The starting design is a 67-residue helical minibinder against the Glr4293 protein from Gloeobacter.

Target sequence: MQYLAVAYTRDIPAGRVYPVLVGGRELILVRDGQDNVYALDGLCPHRHLPLAGAEVWKGVLECPWHHFQYDVRTGENLYPRRVYPAQLAARLGDHVRPLRIYPVRTVDEQIQVGMPEAGGTPRFP

Starting design: QSEFEKLVKKLFKELNKALDGTPEEAYKFIKRANRKLVSKVKSDEDARLAEAFGSQSLFIHDVFFNQ

This is the structural model for those sequences.
Amino acid sequence: MQYLAVAYTRDIPAGRVYPVLVGGRELILVRDGQDNVYALDGLCPHRHLPLAGAEVWKGVLECPWHHFQYDVRTGENLYPRRVYPAQLAARLGDHVRPLRIYPVRTVDEQIQVGMPEAGGTPRFP
Amino acid sequence: QSEFEKLVKKLFKELNKALDGTPEEAYKFIKRANRKLVSKVKSDEDARLAEAFGSQSLFIHDVFFNQ
């Protein structure tokens, strides 16, 4: 795990995602009303489309493409996964998987994101 | 859980069954379900769920019939 400096807290607008490149990977940063910062994958899992422009409210991130909603703290797919019957969710499989989250720490208002080191587990787009 | 959320959940159950039919039958269900949801919107929260259902139901149709 390697922490990389990516932004300062005051650079992150409220209510919208802040896209960043971290170690060559597209991520987004989200700031809540308590100035906690979260780091998530910048591509929505359902179609691997960019989350740039996504809205955030009350800890919920909404993908602009098909309005999938994710918990910014856990990456859990809140909608539609929470309202689907279990059979439909199972049939959709990876399209409704959680959004990957990354560890974050703040040092003197500098935001640092924990990234896996090169040669880690392969990722799927 | 609101009455609107219960309706959304019911429509996803019915969509799941409609996906076992033809693409045309499933699409007709999707159109009817969306019209029903829009007619029942009473709040901004309802409107968000209805918009999401509209986009997600079309995405689901695409996944099942256009792969």

The binder rests on the target with helices 1 and 3. On helix 1, V8, K9 and F12 cover target V83, with F12 also reaching target Y79, Y84 and L88, while N16 and D20 make polar contacts with target R91. Helix 3 crosses an aromatic stretch of the target formed by H66, H67, F68 and Y79. Salt bridges flank that stretch, from binder R48 to target E55 and E62, and from binder D62 to target R47.

All structures here are models, and every effect on binding is a computed estimate that no experiment has checked. Each variant is built on and compared with the reference, the best design up to that point.

## Variant 1: N34R/E51S/Q56H

Binder N34, on helix 2, has no lasting contact with the target. On helix 3, E51 hydrogen-bonds to target H67, while Q56 bonds to that residue's backbone and lies against target F68, Y79 and P80.

Predicted binding is weaker, and the model cannot place the binder reliably. Histidine may be unable to reproduce glutamine's reach and bonding geometry, but the three swaps cannot be separated. The starting design remains the reference.

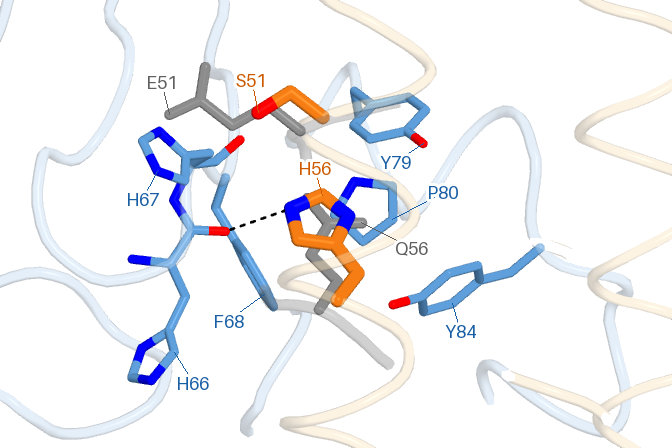
Q56H and E51S near target H66, H67, F68 and Y79, with old side chains in gray, new ones in orange and target residues in blue. Throughout, dashed lines are the polar contacts of just the one model drawn; the text counts only contacts that most of the models share.

## Variant 2: F59M

Binder F59, on helix 3, sits among target H46, R47, H66, F68 and H95.

Predicted binding is about the same, and the swap is not kept. Methionine holds on to target H46, H66 and F68 but gives up R47 and H95. Binder Q56 gains a hydrogen bond to the target H66 backbone, while N16 loses its bond to target Q87. A flexible nonpolar chain apparently serves here about as well as a ring.

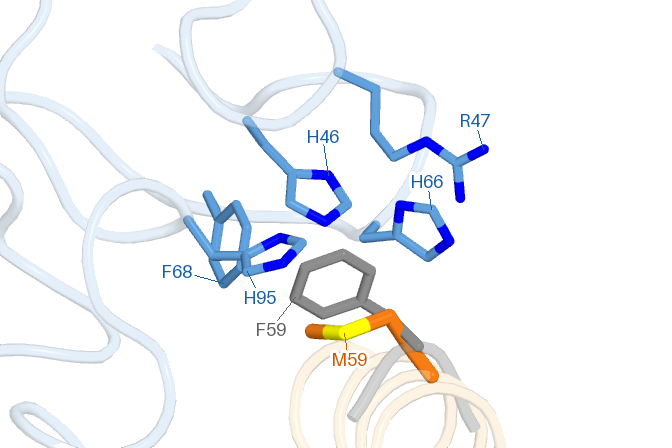
F59M among target H46, R47, H66, F68 and H95.

## Variant 3: A52V

The methyl group of binder A52, on helix 3, rests against target Y79.

With valine, predicted binding is much weaker and no dependable binding arrangement emerges. Valine adds only two methyl groups, but they branch off right beside the backbone. The likely explanation is that helix 3 lies too close to the tyrosine to make room for them.

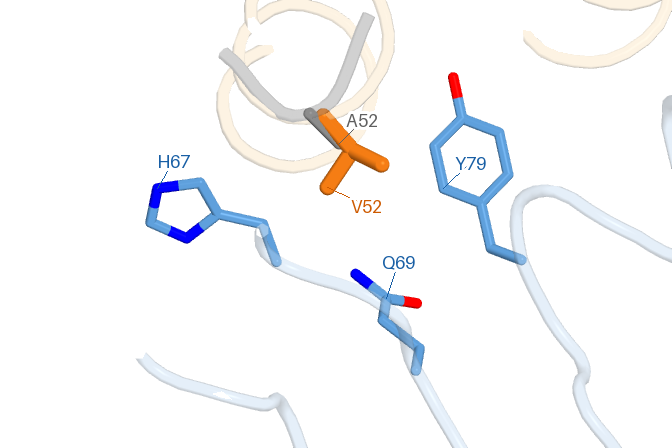
A52V beside target H67, Q69 and Y79.

## Variant 4: Q56W

This swap changes only binder Q56, which bonds to the target H67 backbone and touches target F68, Y79 and P80.

The result is weaker predicted binding, with the binder's position uncertain. Aromatic neighbors might seem to invite tryptophan, but its rigid rings probably fit poorly where a slim side chain reaches in to the target backbone.

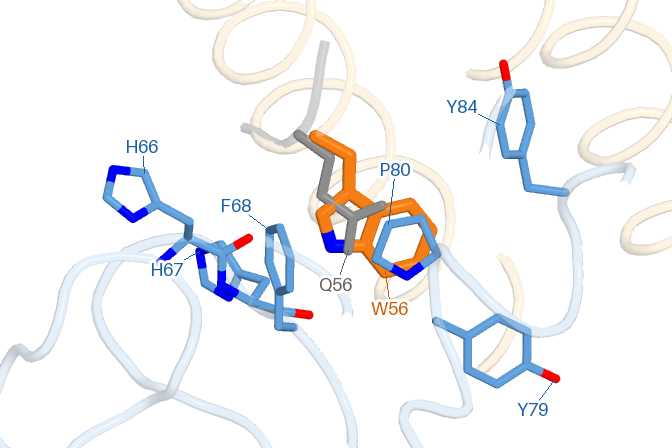
Q56W among target H66, H67, F68, Y79, P80 and Y84.

## Variant 5: E51Q/F53I/F59W

All three swaps are on binder helix 3. E51 bonds to target H67, F53 only grazes target Y79, and F59 fills the site around target H46, H66 and F68.

Predicted binding falls sharply, and the model finds no convincing placement. Tryptophan could overfill a site that accepts phenylalanine and methionine, though the other two swaps may share the blame.

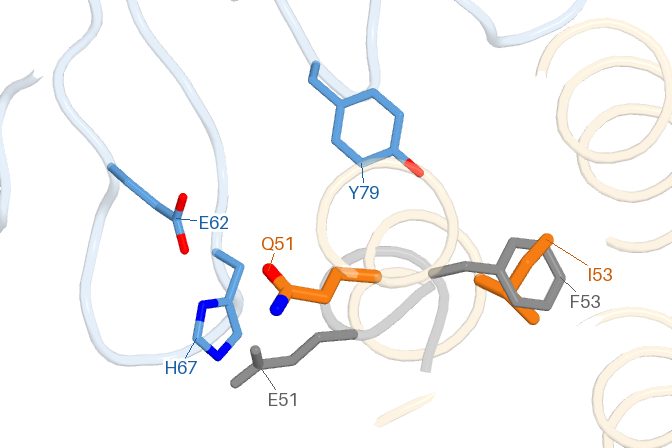
E51Q and F53I overlaid on the reference's pose, near target E62, H67 and Y79.

## Variant 6: F12I/R48N/E51D

Binder F12 spans target Y79, V83, Y84 and L88. R48 pairs with target E55 and E62 and leans on W57, while E51 bonds to target H67.

This variant is predicted to bind much more weakly and has no well-defined bound position. Each swap shortens a contacting side chain, and R48N also removes the charge facing the target's glutamates. Lost nonpolar coverage and lost salt bridges are both plausible causes.

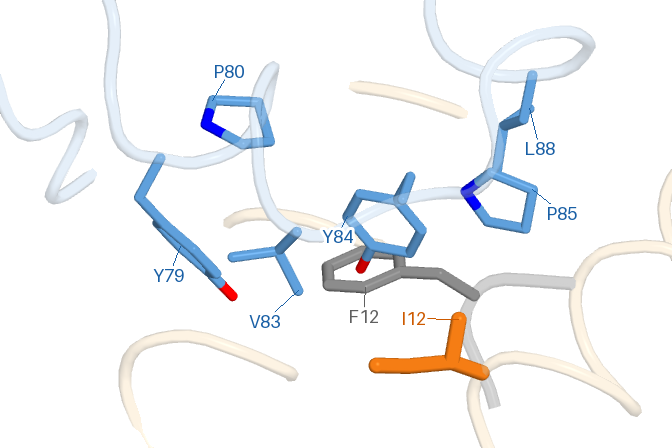
F12I near target Y79, V83, Y84 and L88.

## Variant 7: S55A

Binder S55, midway along helix 3, lies against target H66 without hydrogen-bonding to it.

Predicted binding is stronger, and S55A enters the reference. Alanine touches the same histidine, so no new contact accounts for the gain. It probably helps by removing a hydroxyl that is partly buried without a target partner, and by favoring a helix more than serine does.

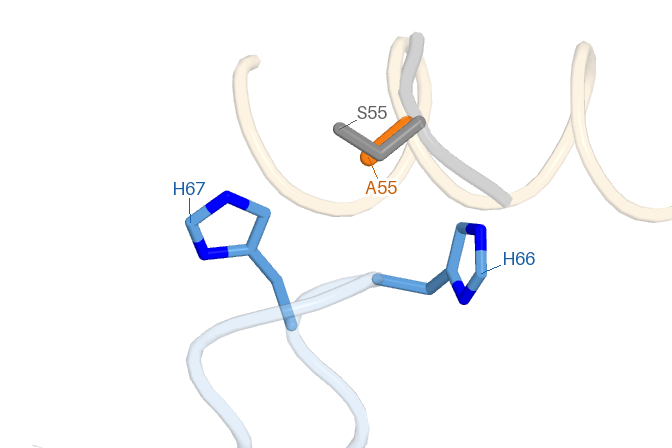
S55A beside target H66 and H67.

## Variant 8: F64G

Near the end of helix 3, binder F64 covers target L88 and R91 in the current reference.

Glycine makes predicted binding weaker. Position 64 loses its hold on the target, binder N16 loses a backbone hydrogen bond with target R91, and K13 leaves target P85. Binder L19 now meets target R91, evidently without making up the difference. The ring likely seals this nonpolar edge, and glycine may also loosen the helix end.

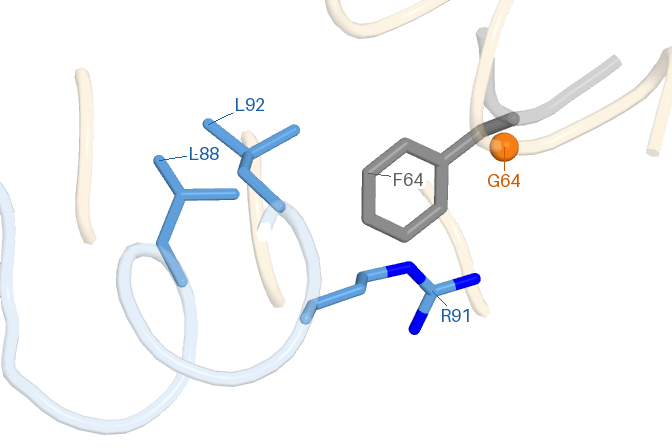
F64G near target L88, R91 and L92.

## Variant 9: K36E/E51K/F59M

Binder K36, on helix 2, has no regular target contact. E51 now rests on target H67 without a hydrogen bond, and F59 still touches target H46, R47, H66, F68 and H95.

Together the swaps give stronger predicted binding, and all three join S55A in the reference. E36 stays off the interface, K51 rests on target H67, and M59 contacts target H46, H66 and F68. The contacts do not explain the gain. Since F59M was neutral in the starting design, the charge reversals may matter, perhaps because lysine suits the nearby target E62 better than glutamate does. No salt bridge from K51 appears, however, and no single swap can take the credit.

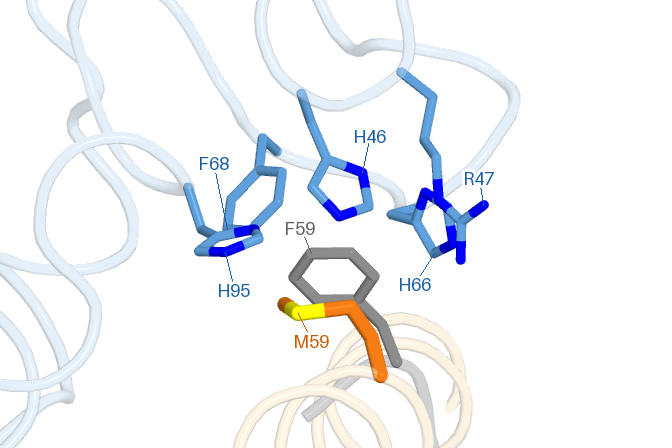
F59M among target H46, R47, H66, F68 and H95.

## Variant 10: A52R

Binder A52, still resting on target Y79, becomes a long, positively charged residue.

Much weaker predicted binding follows, with no trustworthy model of the complex. Arginine can stack on tyrosine where there is room. Because it fares as poorly as the compact, nonpolar valine, lack of space is the simplest explanation for both.

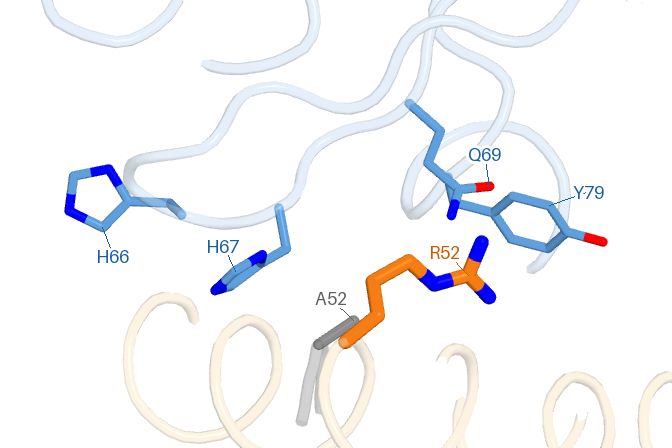
A52R beside target H66, H67, Q69 and Y79.

## Variant 11: N16Q/D20A/R48Y

Binder N16 hydrogen-bonds to target Q87 and R91 and touches L88, and D20 forms a salt bridge with the same R91. Across the interface, binder R48 pairs with target E55 and E62.

Predicted binding is far weaker, and the binder's placement becomes unreliable. Neither alanine nor tyrosine can keep a salt bridge, and glutamine moves the amide farther out. Disturbing polar anchors at both ends probably costs too much, though each swap's share is unknown.

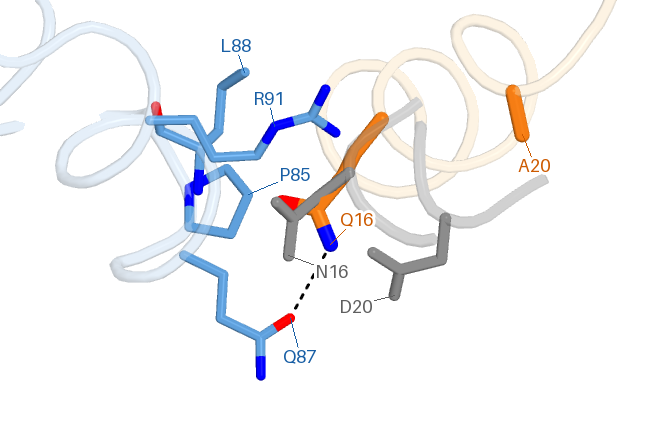
N16Q and D20A near target P85, Q87, L88 and R91.

## Variant 12: E5A

Early in helix 1, binder E5 only brushes target R82 and V83.

The swap leaves predicted binding weaker, and alanine makes no lasting target contact. So light a touch hardly explains the loss. Glutamate may be attracted to target R82 even without a fixed salt bridge, since opposite charges act over a distance.

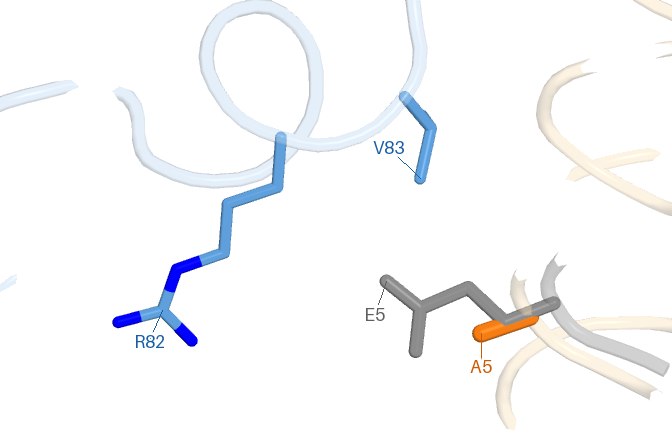
E5A near target R82 and V83.

## Variant 13: K9E/F53Y/I60D

Binder K9 lies on target V83, F53 makes no persistent contact, and I60, on helix 3, nestles against target Y84, L88 and L92.

Predicted binding drops steeply, and the model settles on no clear arrangement. I60D is the leading suspect, because burying a carboxylate among nonpolar side chains strips away its water with little in return. K9E and F53Y may also contribute.

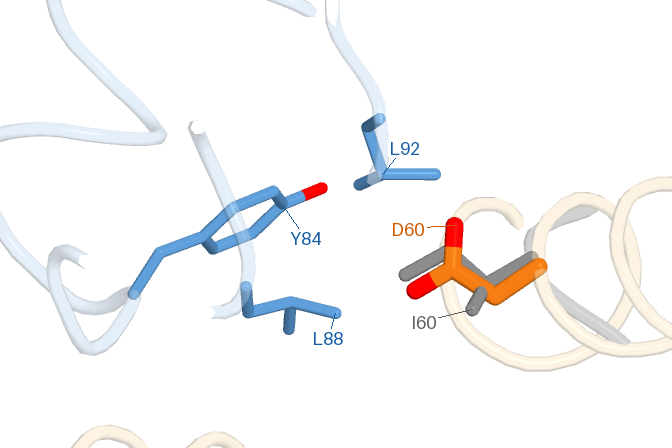
I60D overlaid on the reference's pose, near target Y84, L88 and L92.

## Variant 14: E5L/L19R/A52H

Binder E5 has marginal contact with target R82 and V83, as L19 does with target L88 and R91. A52 sits against target Y79.

The combination is much weaker in predicted binding, and its position on the target is in doubt. Histidine at 52 fits the crowding inferred from valine and arginine. The variant also removes the acid near target R82 and puts a positive charge near target R91, so it has several possible liabilities.

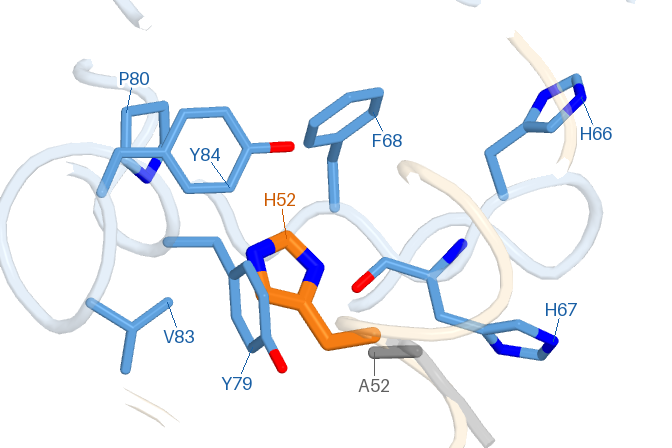
A52H overlaid on the reference's pose, near target H66, H67, F68 and Y79.

## Variant 15: Q56G

In this reference, binder Q56 hydrogen-bonds to the target H66 backbone and to target Y84, and touches F68.

Without that side chain, predicted binding is far weaker and no reliable complex is found. Glycine removes the bonds, presumably leaves a cavity, and tends to destabilize the middle of a helix. Taken with Q56W, this suggests that the site needs glutamine's particular shape and polar tip.

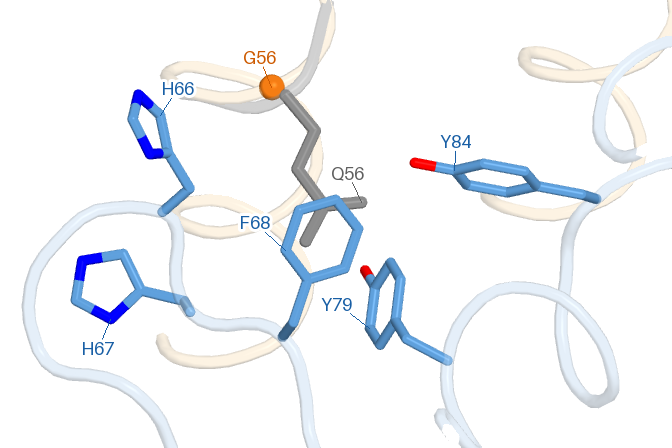
Q56G overlaid on the reference's pose, near target H66, H67, F68, Y79 and Y84.

## Variant 16: K13A

Binder K13, on helix 1, leans against target P85.

Predicted binding becomes stronger, so K13A is carried forward. Alanine only skims the proline, while binder E5 gains a contact with target V83. In the updated reference, E5 also forms a salt bridge with target R82. The smaller residue may let helix 1 settle better, and it removes a positive charge from a helix that faces target R82 and R91.

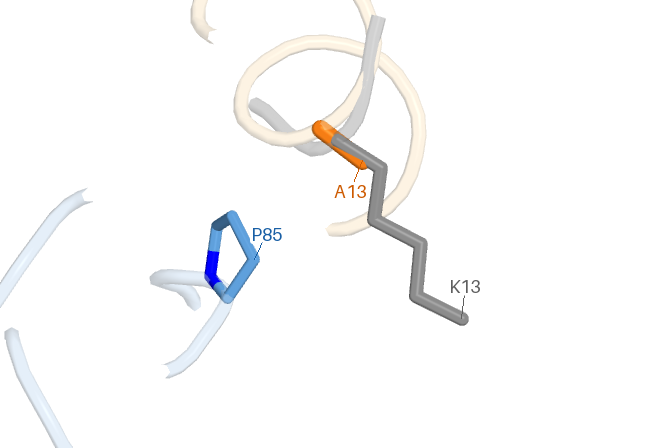
K13A beside target P85.

## Variant 17: K9Q/E45S/Q56F

Binder K9 touches target V83, and E45, on helix 3, now forms a salt bridge with target R82. Q56 bonds to the target H66 backbone and Y84 while lying against F68 and Y79.

Predicted binding is much weaker, with no credible placement of the binder. Phenylalanine cannot make glutamine's hydrogen bonds, and serine cannot keep the salt bridge. Either loss could matter, and the effect of K9Q is unresolved.

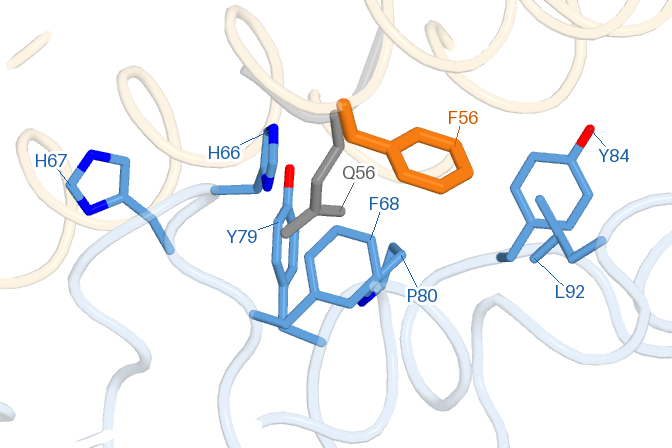
Q56F among target H66, H67, F68, Y79 and Y84.

## Variant 18: K9R/Q56N/F64I

Binder K9 rests on target V83, Q56 links the target H66 backbone to Y84, and F64 covers target R91 and L92.

These chemically modest swaps bring a large drop in predicted binding. R9 keeps target V83 and adds a bond to the R82 backbone. N56 retains the bond to target H66 and touches F68 and P80, but loses Y79 and the bond to Y84. I64 keeps only target R91.

Elsewhere, binder F12, I60 and V63 gain contacts with target P80, Y84 and L92, respectively. However, binder E5 and V8 leave target V83, and the salt bridge from E5 to target R82 breaks. Asparagine may be too short to bridge its site and helix 1 seems to shift, but no swap is isolated.

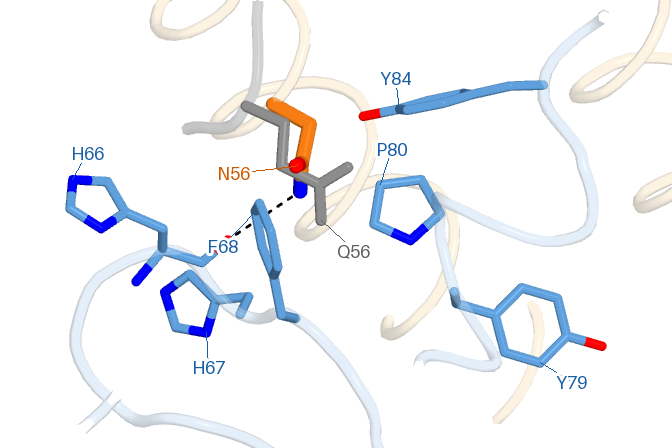
Q56N among target H66, F68, Y79, P80 and Y84.

## Variant 19: E5A/K9E/E45Y

Binder E5 and E45 both form salt bridges with target R82, and E5 and K9 touch target V83.

Predicted binding is far weaker. A5 loses contact, E9 stays on target V83, and Y45 lies against target W57. Binder V8 moves from target V83 to Y79, F12 also reaches Y79, and Q56 picks up target P80. The likely cost is leaving target R82 without its acidic partners, a role E9 does not take over. This agrees with the loss from E5A alone.

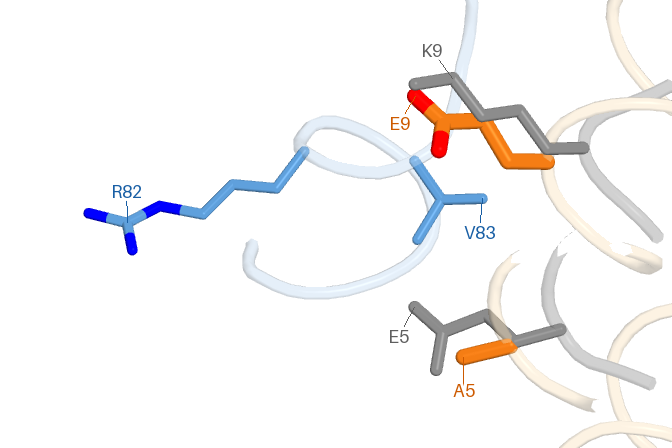
K9E and E5A near target R82 and V83.

## What the target wants from a binder

The best design carries K13A/K36E/E51K/S55A/F59M. Its predicted binding is much stronger than that of the starting design, and its interface is modeled with confidence.

Final design: QSEFEKLVKKLFAELNKALDGTPEEAYKFIKRANRELVSKVKSDEDARLAKAFGAQSLMIHDVFFNQ

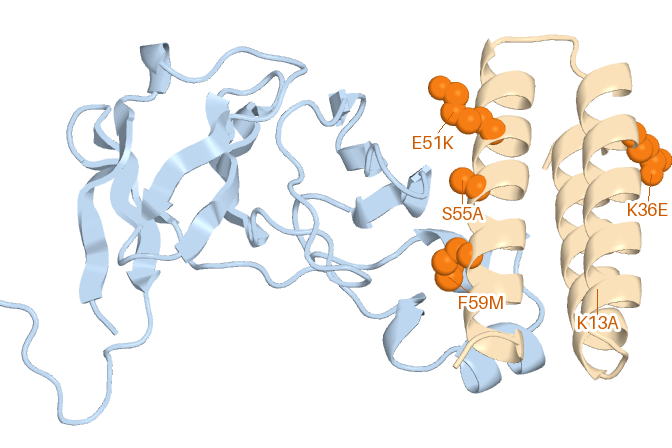
The whole final complex, with the target in pale blue, the binder in pale orange and side chains that differ from the start as orange spheres.

The predictions favor a close-fitting helix 3, with alanine at binder position 52 against target Y79 and at 55 against target H66. Glutamine at 56 reaches both the target H66 backbone and Y84, and every variant replacing it is predicted to bind more weakly. Position 59 accepts methionine or phenylalanine against target H46, H66 and F68.

Binder F12, I60 and F64 provide nonpolar cover along target V83, Y84, L88 and L92, although only F64 is tested alone. Position 13, beside target P85, does better as alanine than as lysine.

Around this center, the models favor complementary polar partners: binder E5 and E45 for target R82, N16 and D20 for target R91, and R48 for target E55 and E62. Only E5 has support from a single swap. The bridge from binder D62 to target R47 is present but never varied, and E36 and K51 are supported only together with M59.

The predictions argue against added bulk at binder position 52, rings or shorter side chains at 56, glycine at 64, and removal of the salt bridges. A charge in the nonpolar site at 60 is probably also best avoided.